# Editing a minibinder against a DUF58 domain-containing protein

The target is a bacterial DUF58 domain-containing protein.

Target sequence: MAETTTPAQAPRRFIDPEILLRISNLELIARKVVEGFISGLHKSPYKGFSVEFMEYRPYIQGDDLKRIDWKLYARTDRYYIKEFEEETNANCHLLVDISNSMAYTTTKMTKLEYGFFLAAALAYFVVRQRDSVGMYFFDDKIVDRIPPKSTSGHLHTILGKLEMAQLGLKTAMGKPFHEIAESIKKRGIVIIISDLLDDPEEIVSGLKHFRFDGNDVIIFHILDPFETAYKFKDIVELEDMETGEKMILLPEAAREVYLYNLERFRSIIKKNCGLLSIDYNIITTDQPLDFALFHYLAGRSKRK

Starting binder sequence: MEIIITAERTPSGTARLYVDPDNADDPEKALEAFIYVRIALESGGFPRRRPRRFRVRFLDEEERR

Modelled complex:
């Protein structure tokens, strides 16, 4: 059984220099996306939204004097305090699908890479909003878990996990979603980043669990542009390797069946998300990442 | 070009599919292979009771003649 000696101990504070460089690049990309989004809030697509969640009210006797906004006092000659909601930190849980199907692409970026960049941008934005961010990697099980924190350096822990993540082998969502829901101690925002390639009934069952526990849920359904337009050109020979049985699949017939099944799947998910008050978003890997930040901001505003 | 897809059937009759990462050198073809196997399984083309492996061979123009 235990025929090997104690495994070599790498100090946990020493990371392969190549990995450290990739973490720094991922942070730079996330910062660029977030800063571009913030700077663009005054422009047409995002006009009417604000990233400022602090509310001000007049000071009353008994308020904590440290909470007075002295900048606002200088402008108004009146005492105002920054009003915090009962929860000063929102908990955000990023559920990142690392299953095998995420490794595919017809563009310059796989669904997995897009999902990692999306997760990094969201994590950076959540920390900038002074919220707590945690993360789960899953395939047909929980592969890794980072509890939500708002501490200094936690962003780099998240980004480090994204850079060291390995591709999983299988996709299944019912079991890991139920296990993740059980592990969440405090009501928060659950963000699912996945291509949702599983039984829709299993997906919906897990989504119900999150919602019944009081979590707000946002889904980013990641698709490759080819998956939405489906332009297969190849004739395929499909062989069952256990029996030797073969069939030929023609791209025209396959396309018709595929698009019908895709629309039916999306309709099932969309209908159930509507019933569960879940924010369901389809995003292709060629779309800008800052769209997701808008959905997080809108979802967080509703938590009051 | 050949891609090997392993398939499992869910309780509701849909398919859970994966490819060995070492065999996924062409991500576009891997996506096509996933879709073809899913179509075959959901259309009842191959009865299954246990996980099965499928070889997906993409025929080029010369092979189509």
């Amino acid at each position: 059984m235990a025929e090997t000696t104690t495994p070599a101990q790498a100090p946990r504070r020493f990371i392969d220099p190549e990995i450290l460089l990739r973490i720094s690049n991922l942070e730079l990309i996330a910062r660029k996306v977030v800063e571009g989004f913030i700077s663009g809030l005054h422009k047409s697509p995002y006009k009417g939204f604000s990233v400022e969640f602090m509310e001000y009210r007049p000071y009353i006797q008994g308020d904590d004097l440290k909470r007075i906004d002295w900048k606002l006092y200088a402008r108004t000659d009146r005492y105002y305090i920054k009003e915090f909601e009962e929860e000063t930190n929102a908990n955000c849980h990023l559920l990142v699908d690392i299953s095998n199907s995420m490794a595919y692409t017809t563009t310059k970026m796989t669904k997995l890479e897009y999902g990692f960049f999306l997760a990094a941008a969201l994590a950076y934005f959540v920390v900038r909003q002074r919220d707590s961010v945690g993360m789960y990697f899953f395939d047909d099980k929980i592969v890794d878990r980072i509890p939500p924190k708002s501490t200094s350096g936690h962003l780099h822990t998240i980004l480090g996990k994204l850079e060291m993540a390995q591709l999983g082998l299988k996709t299944a969502m019912g079991k890991p979603f139920h296990e993740i829901a059980e592990s969440i101690k405090k009501r928060g925002i659950v963000i699912i980043i996945s291509d949702l390639l599983d039984d829709p009934e299993e997906i919906v069952s897990g989504l119900k669990h999150f919602r019944f526990d009081g979590n707000d849920v946002i889904i980013f359904h990641i698709l490759d542009p080819f998956e939405t337009a489906y332009k297969f050109k190849d004739i395929v020979e499909l062989e069952d390797m256990e029996t030797g049985e073969k069939m030929i699949l023609l791209p025209e017939a396959a396309r018709e069946v595929y698009l019908y099944n895709l629309e039916r799947f999306r309709s099932i998910i969309k209908k159930n998300c509507g019933l569960l008050s879940i924010d369901y978003n389809i995003i292709t890997t060629d779309q800008p990442l800052d769209f997701a930040l808008f959905h997080y901001l809108a979802g967080r505003s509703k938590r009051k | 070009m050949e891609i090997i897809i392993t398939a499992e059937r869910t309780p509701s009759g849909t398919a859970r599919l994966y490819v060995d990462p070492d065999n996924a050198d062409d991500p576009e073809k891997a996506l096509e292979a996933f879709i073809y196997v899913r179509i075959a399984l959901e259309s009842g083309g191959f009865p299954r009771r246990r996980p099965r492996r499928f070889r997906v061979r993409f025929l080029d123009e010369e092979e189509r003649r």

Every structure and binding effect described here is a computational prediction, not a measurement.

## Y18Q

What is the binding outcome of Y18Q?

Prediction: An improvement. In the binder's second strand, Tyr18 lies against target Asn100, Leu169 and Lys170, whereas the smaller Gln18 only grazes Leu169 and Lys170. Elsewhere, binder Ser12 gains a backbone hydrogen bond to target Asp199, and binder Glu8 loses its salt bridge to target Lys170. Removing the ring may let the binder settle differently, but the local contacts do not explain the gain. This mutant becomes the incumbent, the best design so far.

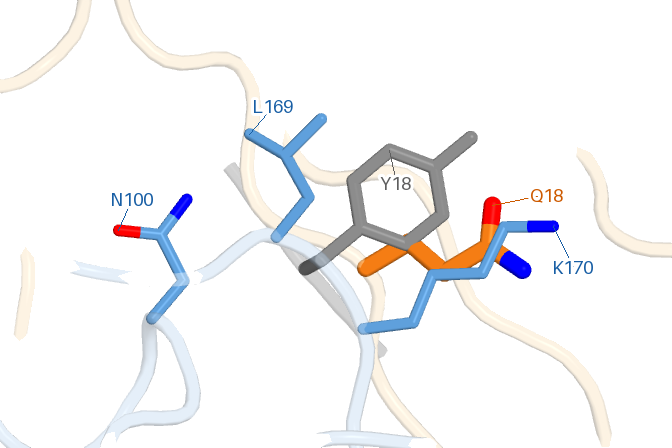
Y18Q beside target Asn100, Leu169 and Lys170, with the old side chain gray, the new one orange and target residues blue. Throughout, dashed lines are the polar contacts of just the one model drawn; the text counts only contacts that most of the models share.

## R64D

Does R64D improve complementarity at the interface?

Prediction: No, binding is about unchanged. Arg64, in the binder's tail, rests against target Ile235, while Asp64 makes no lasting contact. That touch appears to contribute little. The incumbent stays.

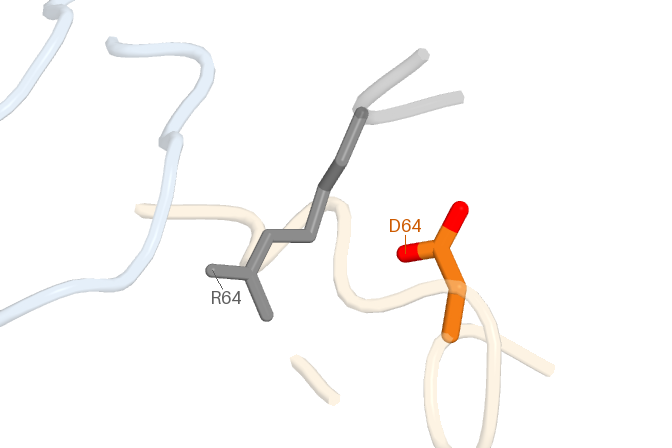
R64D, with the old binder laid onto the new pose and no target residue close enough to draw.

## E32R

Hypothetically, would E32R make this binder worse or better at binding the target?

Prediction: Better. Glu32, on the binder's helix, hydrogen-bonds to the backbone of target Asp234 but brings its negative charge close to that acid. Arg32 forms a salt bridge with Asp234, which loses its pairing with binder Lys29, and also meets target Phe226. Turning repulsion into attraction plausibly explains the gain. E32R is carried forward with Y18Q.

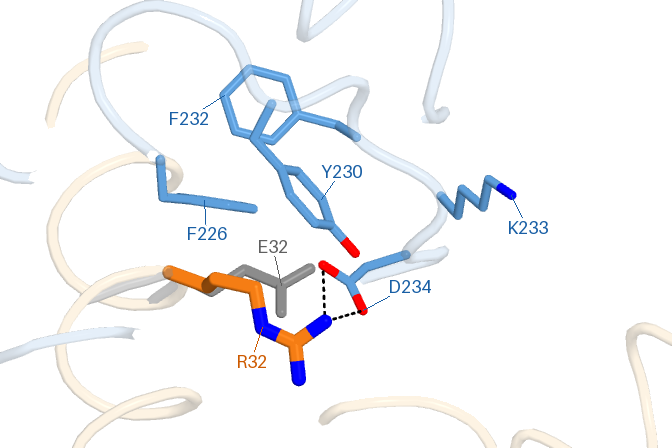
E32R among target Phe226, Tyr230, Phe232, Lys233 and Asp234.

## L17A, R32E and I35H

What do L17A, R32E and I35H together do to affinity for the target?

Prediction: They raise it. On the binder's helix, Ile35 touches target Phe226, Phe232 and Tyr258. His35 sits among target Leu197, Tyr230, Phe232 and Tyr258 and hydrogen-bonds to target Glu227, so a polar ring seems to suit this aromatic pocket with its acidic partner.

Restoring binder Glu32 gives up the arginine's salt bridge but makes hydrogen bonds with target Tyr230 and the backbone of Lys233 and Asp234. Binder Glu28 and Lys29 now form salt bridges with target Lys233 and Asp234, respectively. Position 17, in the binder's second strand, has no persistent target contact as leucine or alanine. No single edit can take the credit, and all three enter the incumbent.

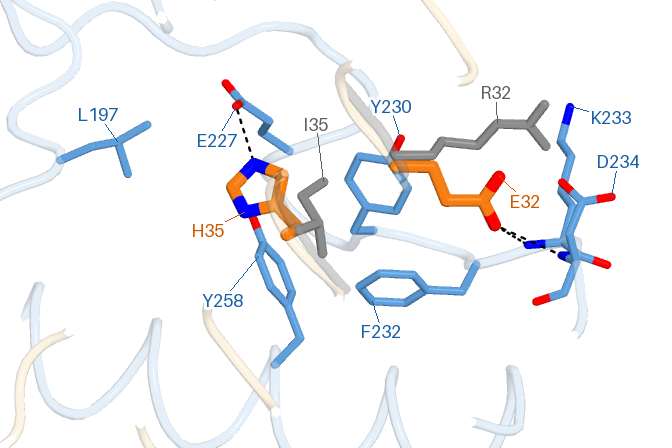
I35H and R32E with target Leu197, Glu227, Tyr230, Phe232, Lys233, Asp234 and Tyr258.

## H35M

Does H35M leave the binder binding better or worse than the incumbent?

Prediction: Far worse. Binder Met35 still reaches target Phe232 and Tyr258 and picks up Phe226, but it loses histidine's contacts with target Leu197 and Tyr230 and the hydrogen bond to Glu227. Its neighbors are those that isoleucine has in this position, which suggests that hydrophobic bulk cannot replace the ring's shape and polarity. His35 stays.

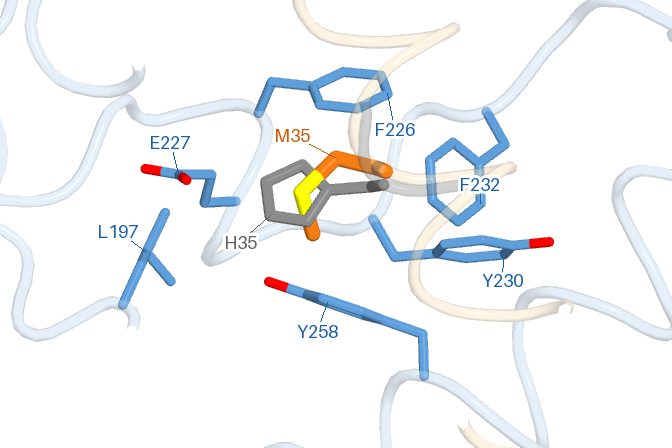
H35M among target Leu197, Phe226, Glu227, Tyr230, Phe232 and Tyr258.

## S12K

Might the S12K mutant be expected to bind more poorly?

Prediction: No; binding should be similar. Ser12, in a binder loop, hydrogen-bonds to target Asp199, while Lys12 leans on that residue without forming a salt bridge. Binder Thr14 gains a hydrogen bond to Asp199, perhaps compensating. The edit is not kept.

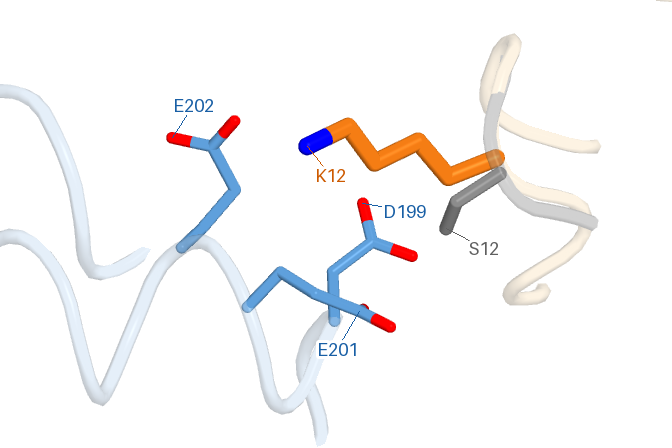
S12K near target Asp199, Glu201 and Glu202.

## R55K

What is the outcome for binding of R55K?

Prediction: No meaningful shift. In the binder's third strand, Lys55 loses arginine's salt bridge to target Glu239 but keeps the backbone hydrogen bond to it and the contact with target Met241. The salt bridge looks dispensable while the strands remain paired. The incumbent keeps Arg55.

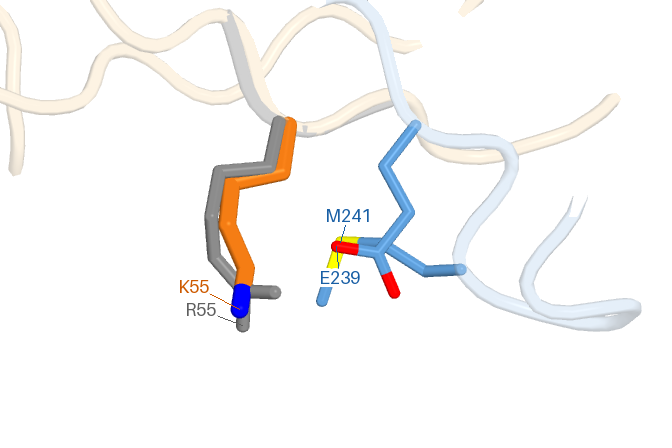
R55K beside target Glu239 and Met241.

## E28A, E32R and H35A

Do E28A, E32R and H35A together improve the fit to the target?

Prediction: No, binding worsens greatly. All three lie on the binder's helix. Ala35 scarcely reaches the aromatic pocket and cannot hydrogen-bond to target Glu227 as histidine does. Binder Ala28 keeps the backbone bond to target Thr105 but loses the salt bridge to Lys233. Binder Arg32 trades glutamate's hydrogen bonds for a salt bridge to target Asp234.

Given H35M, losing histidine is the likeliest cause, although this mutant does not isolate it. E32R, favorable in its earlier setting, does not rescue the combination, and the incumbent stands.

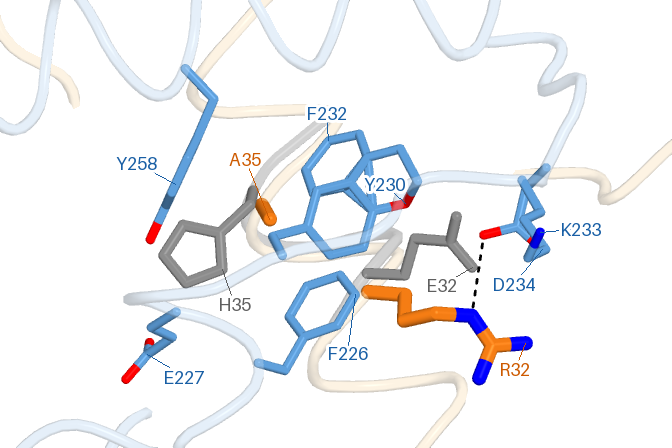
E32R and H35A with target Phe226, Glu227, Tyr230, Phe232, Lys233, Asp234 and Tyr258.

## R52Y

Would R52Y, hypothetically, make binding worse or better?

Prediction: Neither. Arg52, in the binder's third strand, forms salt bridges with target Asp240 and Glu242, whereas Tyr52 merely brushes Asp240. Binder Arg50 gains a salt bridge to Asp240, so a neighboring charge may cover the loss. Arg52 is retained.

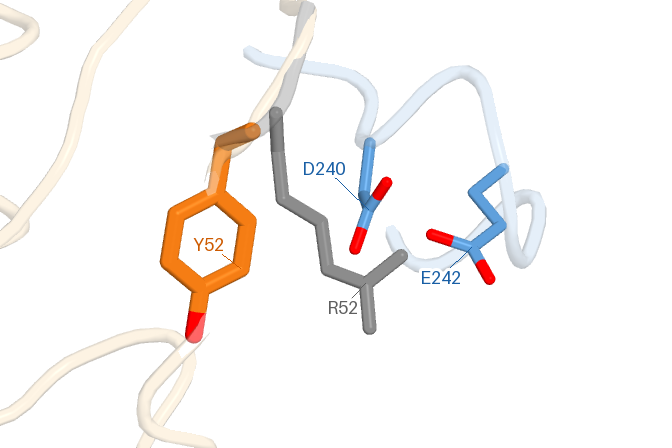
R52Y beside target Asp240 and Glu242.

## E42K, R53Q and R55M

What does combining E42K, R53Q and R55M do to affinity?

Prediction: It lowers it. On the binder's helix, Lys42 touches target Asn261 but lacks glutamate's hydrogen bond to it. In the third strand, binder Gln53 and Met55 preserve the backbone pairing and the contact with target Met241, though Met55 loses the salt bridge to target Glu239.

R55K sheds that bridge without apparent cost, and the R52Y mutant likewise tolerates losing the bond to Asn261. The losses may add up, or the altered charges may matter, but the contacts single out no edit. None is kept.

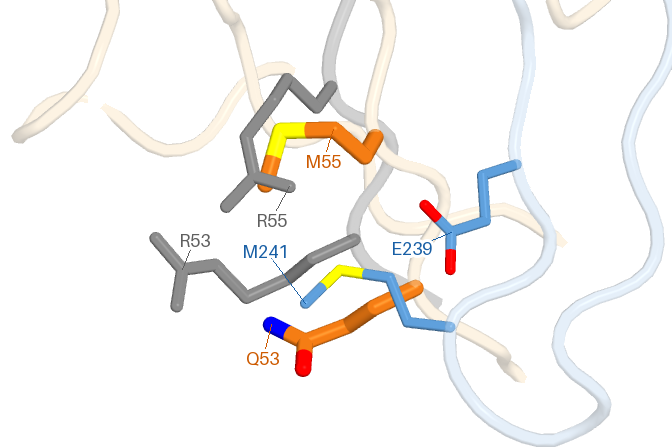
R55M and R53Q beside target Glu239 and Met241.

## R57P

Is binding better or worse with R57P than with the incumbent?

Prediction: Worse. Arg57, in the binder's third strand, holds target Glu237 through both backbone hydrogen bonding and a salt bridge. Pro57 loses both and only skims target Val236 and Glu237. Proline has no amide hydrogen to donate and restricts the backbone, so it probably disrupts the strand pairing. Arg57 stays.

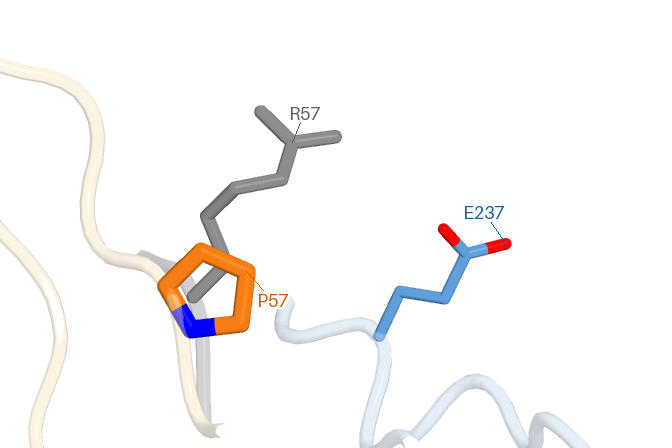
R57P beside target Glu237.

## R16H, L31F and R52N

Might a mutant with R16H, L31F and R52N bind more poorly?

Prediction: Yes, poorer binding is expected. In the binder's second strand, His16 replaces a salt bridge to target Asp198 with a hydrogen bond, and in the third, Asn52 does the same at target Asp240 while losing Glu242. On the helix, binder Phe31 keeps leucine's contacts with target Tyr104, Glu227 and Tyr230 but exchanges Thr105 and Asp224 for Thr106. Binder Glu28 also loses its backbone bond to target Thr105.

Weaker charge pairing, a helix nudged by the larger ring, or both could be responsible. The incumbent is unchanged.

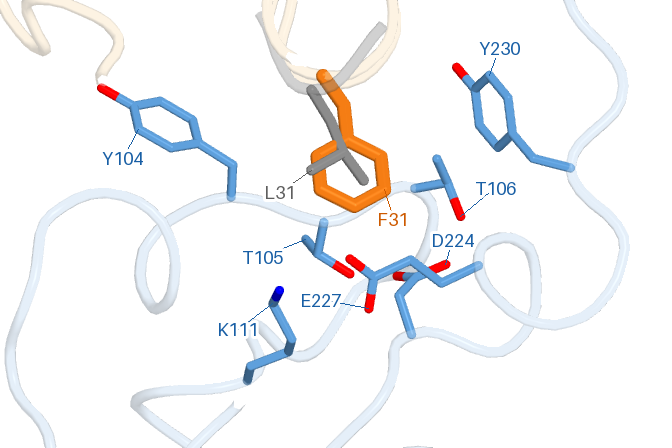
L31F among target Tyr104, Thr105, Thr106, Lys111, Asp224, Glu227 and Tyr230.

## R38Y

What binding outcome follows from R38Y?

Prediction: A reduction. Arg38, on the binder's helix, lies along target Leu197, while Tyr38 makes only glancing contact with target Leu197 and Asp198. A flexible, positive side chain may suit this acidic neighborhood better than a rigid ring, although Arg38 shows no salt bridge. The edit is dropped.

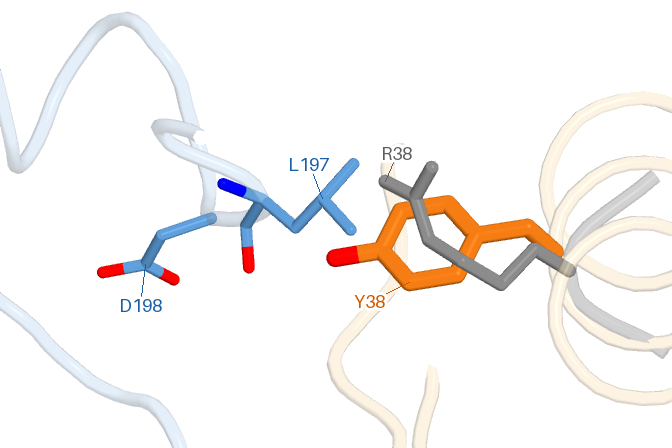
R38Y near target Leu197 and Asp198.

## R53M

Does R53M make the interface more complementary?

Prediction: No, binding stays about the same. In the binder's third strand, Arg53 and Met53 both rest against target Met241 and hydrogen-bond to it backbone to backbone. Neither interaction needs a charge, which may explain the tolerance. The incumbent keeps Arg53.

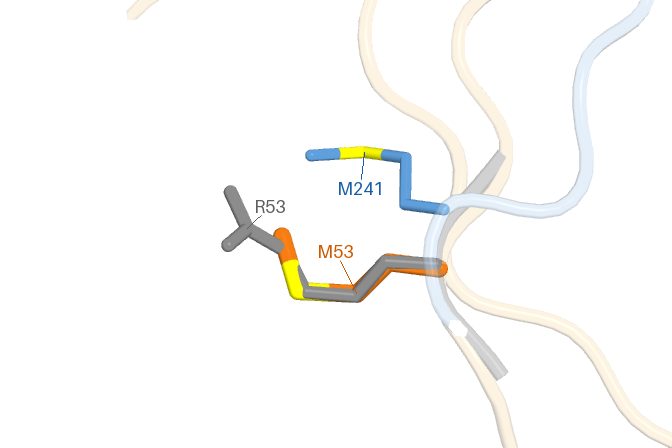
R53M beside target Met241.

## F54E

Would F54E make this design worse at binding the target, or better?

Prediction: Worse. Phe54, in the binder's third strand, sits against target Asp240. Glu54 gains a hydrogen bond to that residue's backbone but puts like charges close together. Binder Phe46 also loses contact with target Leu238, Asp240 and Glu245. Repulsion and loosened packing probably outweigh the new bond, and Phe54 stays.

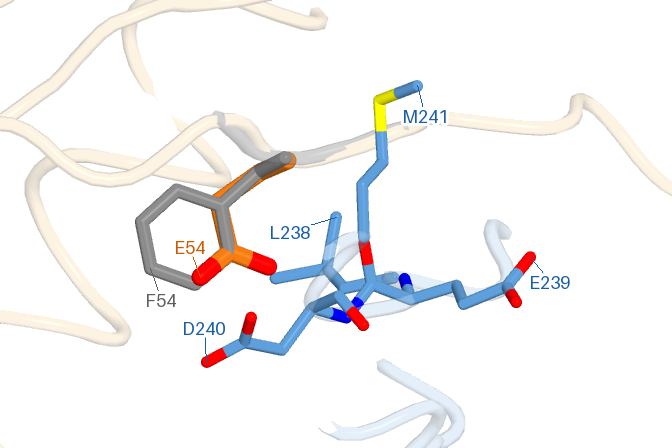
F54E beside target Leu238, Glu239, Asp240 and Met241.

## L17A, Y18Q and I35H: the final design

The best design overall is the incumbent established by L17A, R32E and I35H. Because position 32 returns to glutamate, it differs from the start by L17A, Y18Q and I35H. It is predicted to bind far better than the start, and its interface is modelled with confidence.

Final binder sequence: MEIIITAERTPSGTARAQVDPDNADDPEKALEAFHYVRIALESGGFPRRRPRRFRVRFLDEEERR

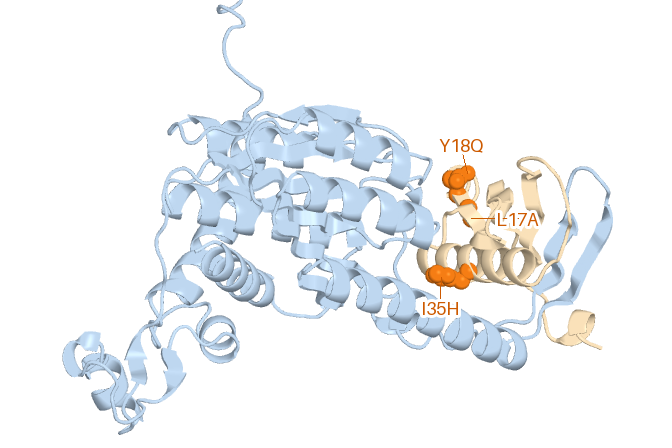
The whole final complex, with the target pale blue, the binder pale orange and the side chains that differ from the start as orange spheres.

## What this target wants from a binder

The predictions favor a helix seated against the target's aromatic residues and a strand paired with target Ile235 through Met241. On the helix, the clearest preference is for binder His35, which combines ring packing with a hydrogen bond to target Glu227. Arginine is preferred to tyrosine at binder position 38, while Leu31 and Glu42 are supported only by combined edits. Position 32 may depend on context: arginine beats glutamate alongside binder Ile35, yet the best design carries glutamate.

In the pairing strand, the predictions favor intact backbone hydrogen bonds at binder positions 53, 55 and 57, with phenylalanine at 54. In the second strand, they prefer the smaller, polar glutamine to tyrosine at 18. Binder positions 12, 52, 53, 55 and 64 each tolerate the single edit tried.

The predictions argue against replacing binder His35 with a purely hydrophobic side chain, putting proline in the pairing strand, or placing an acid at binder position 54 beside target Asp240.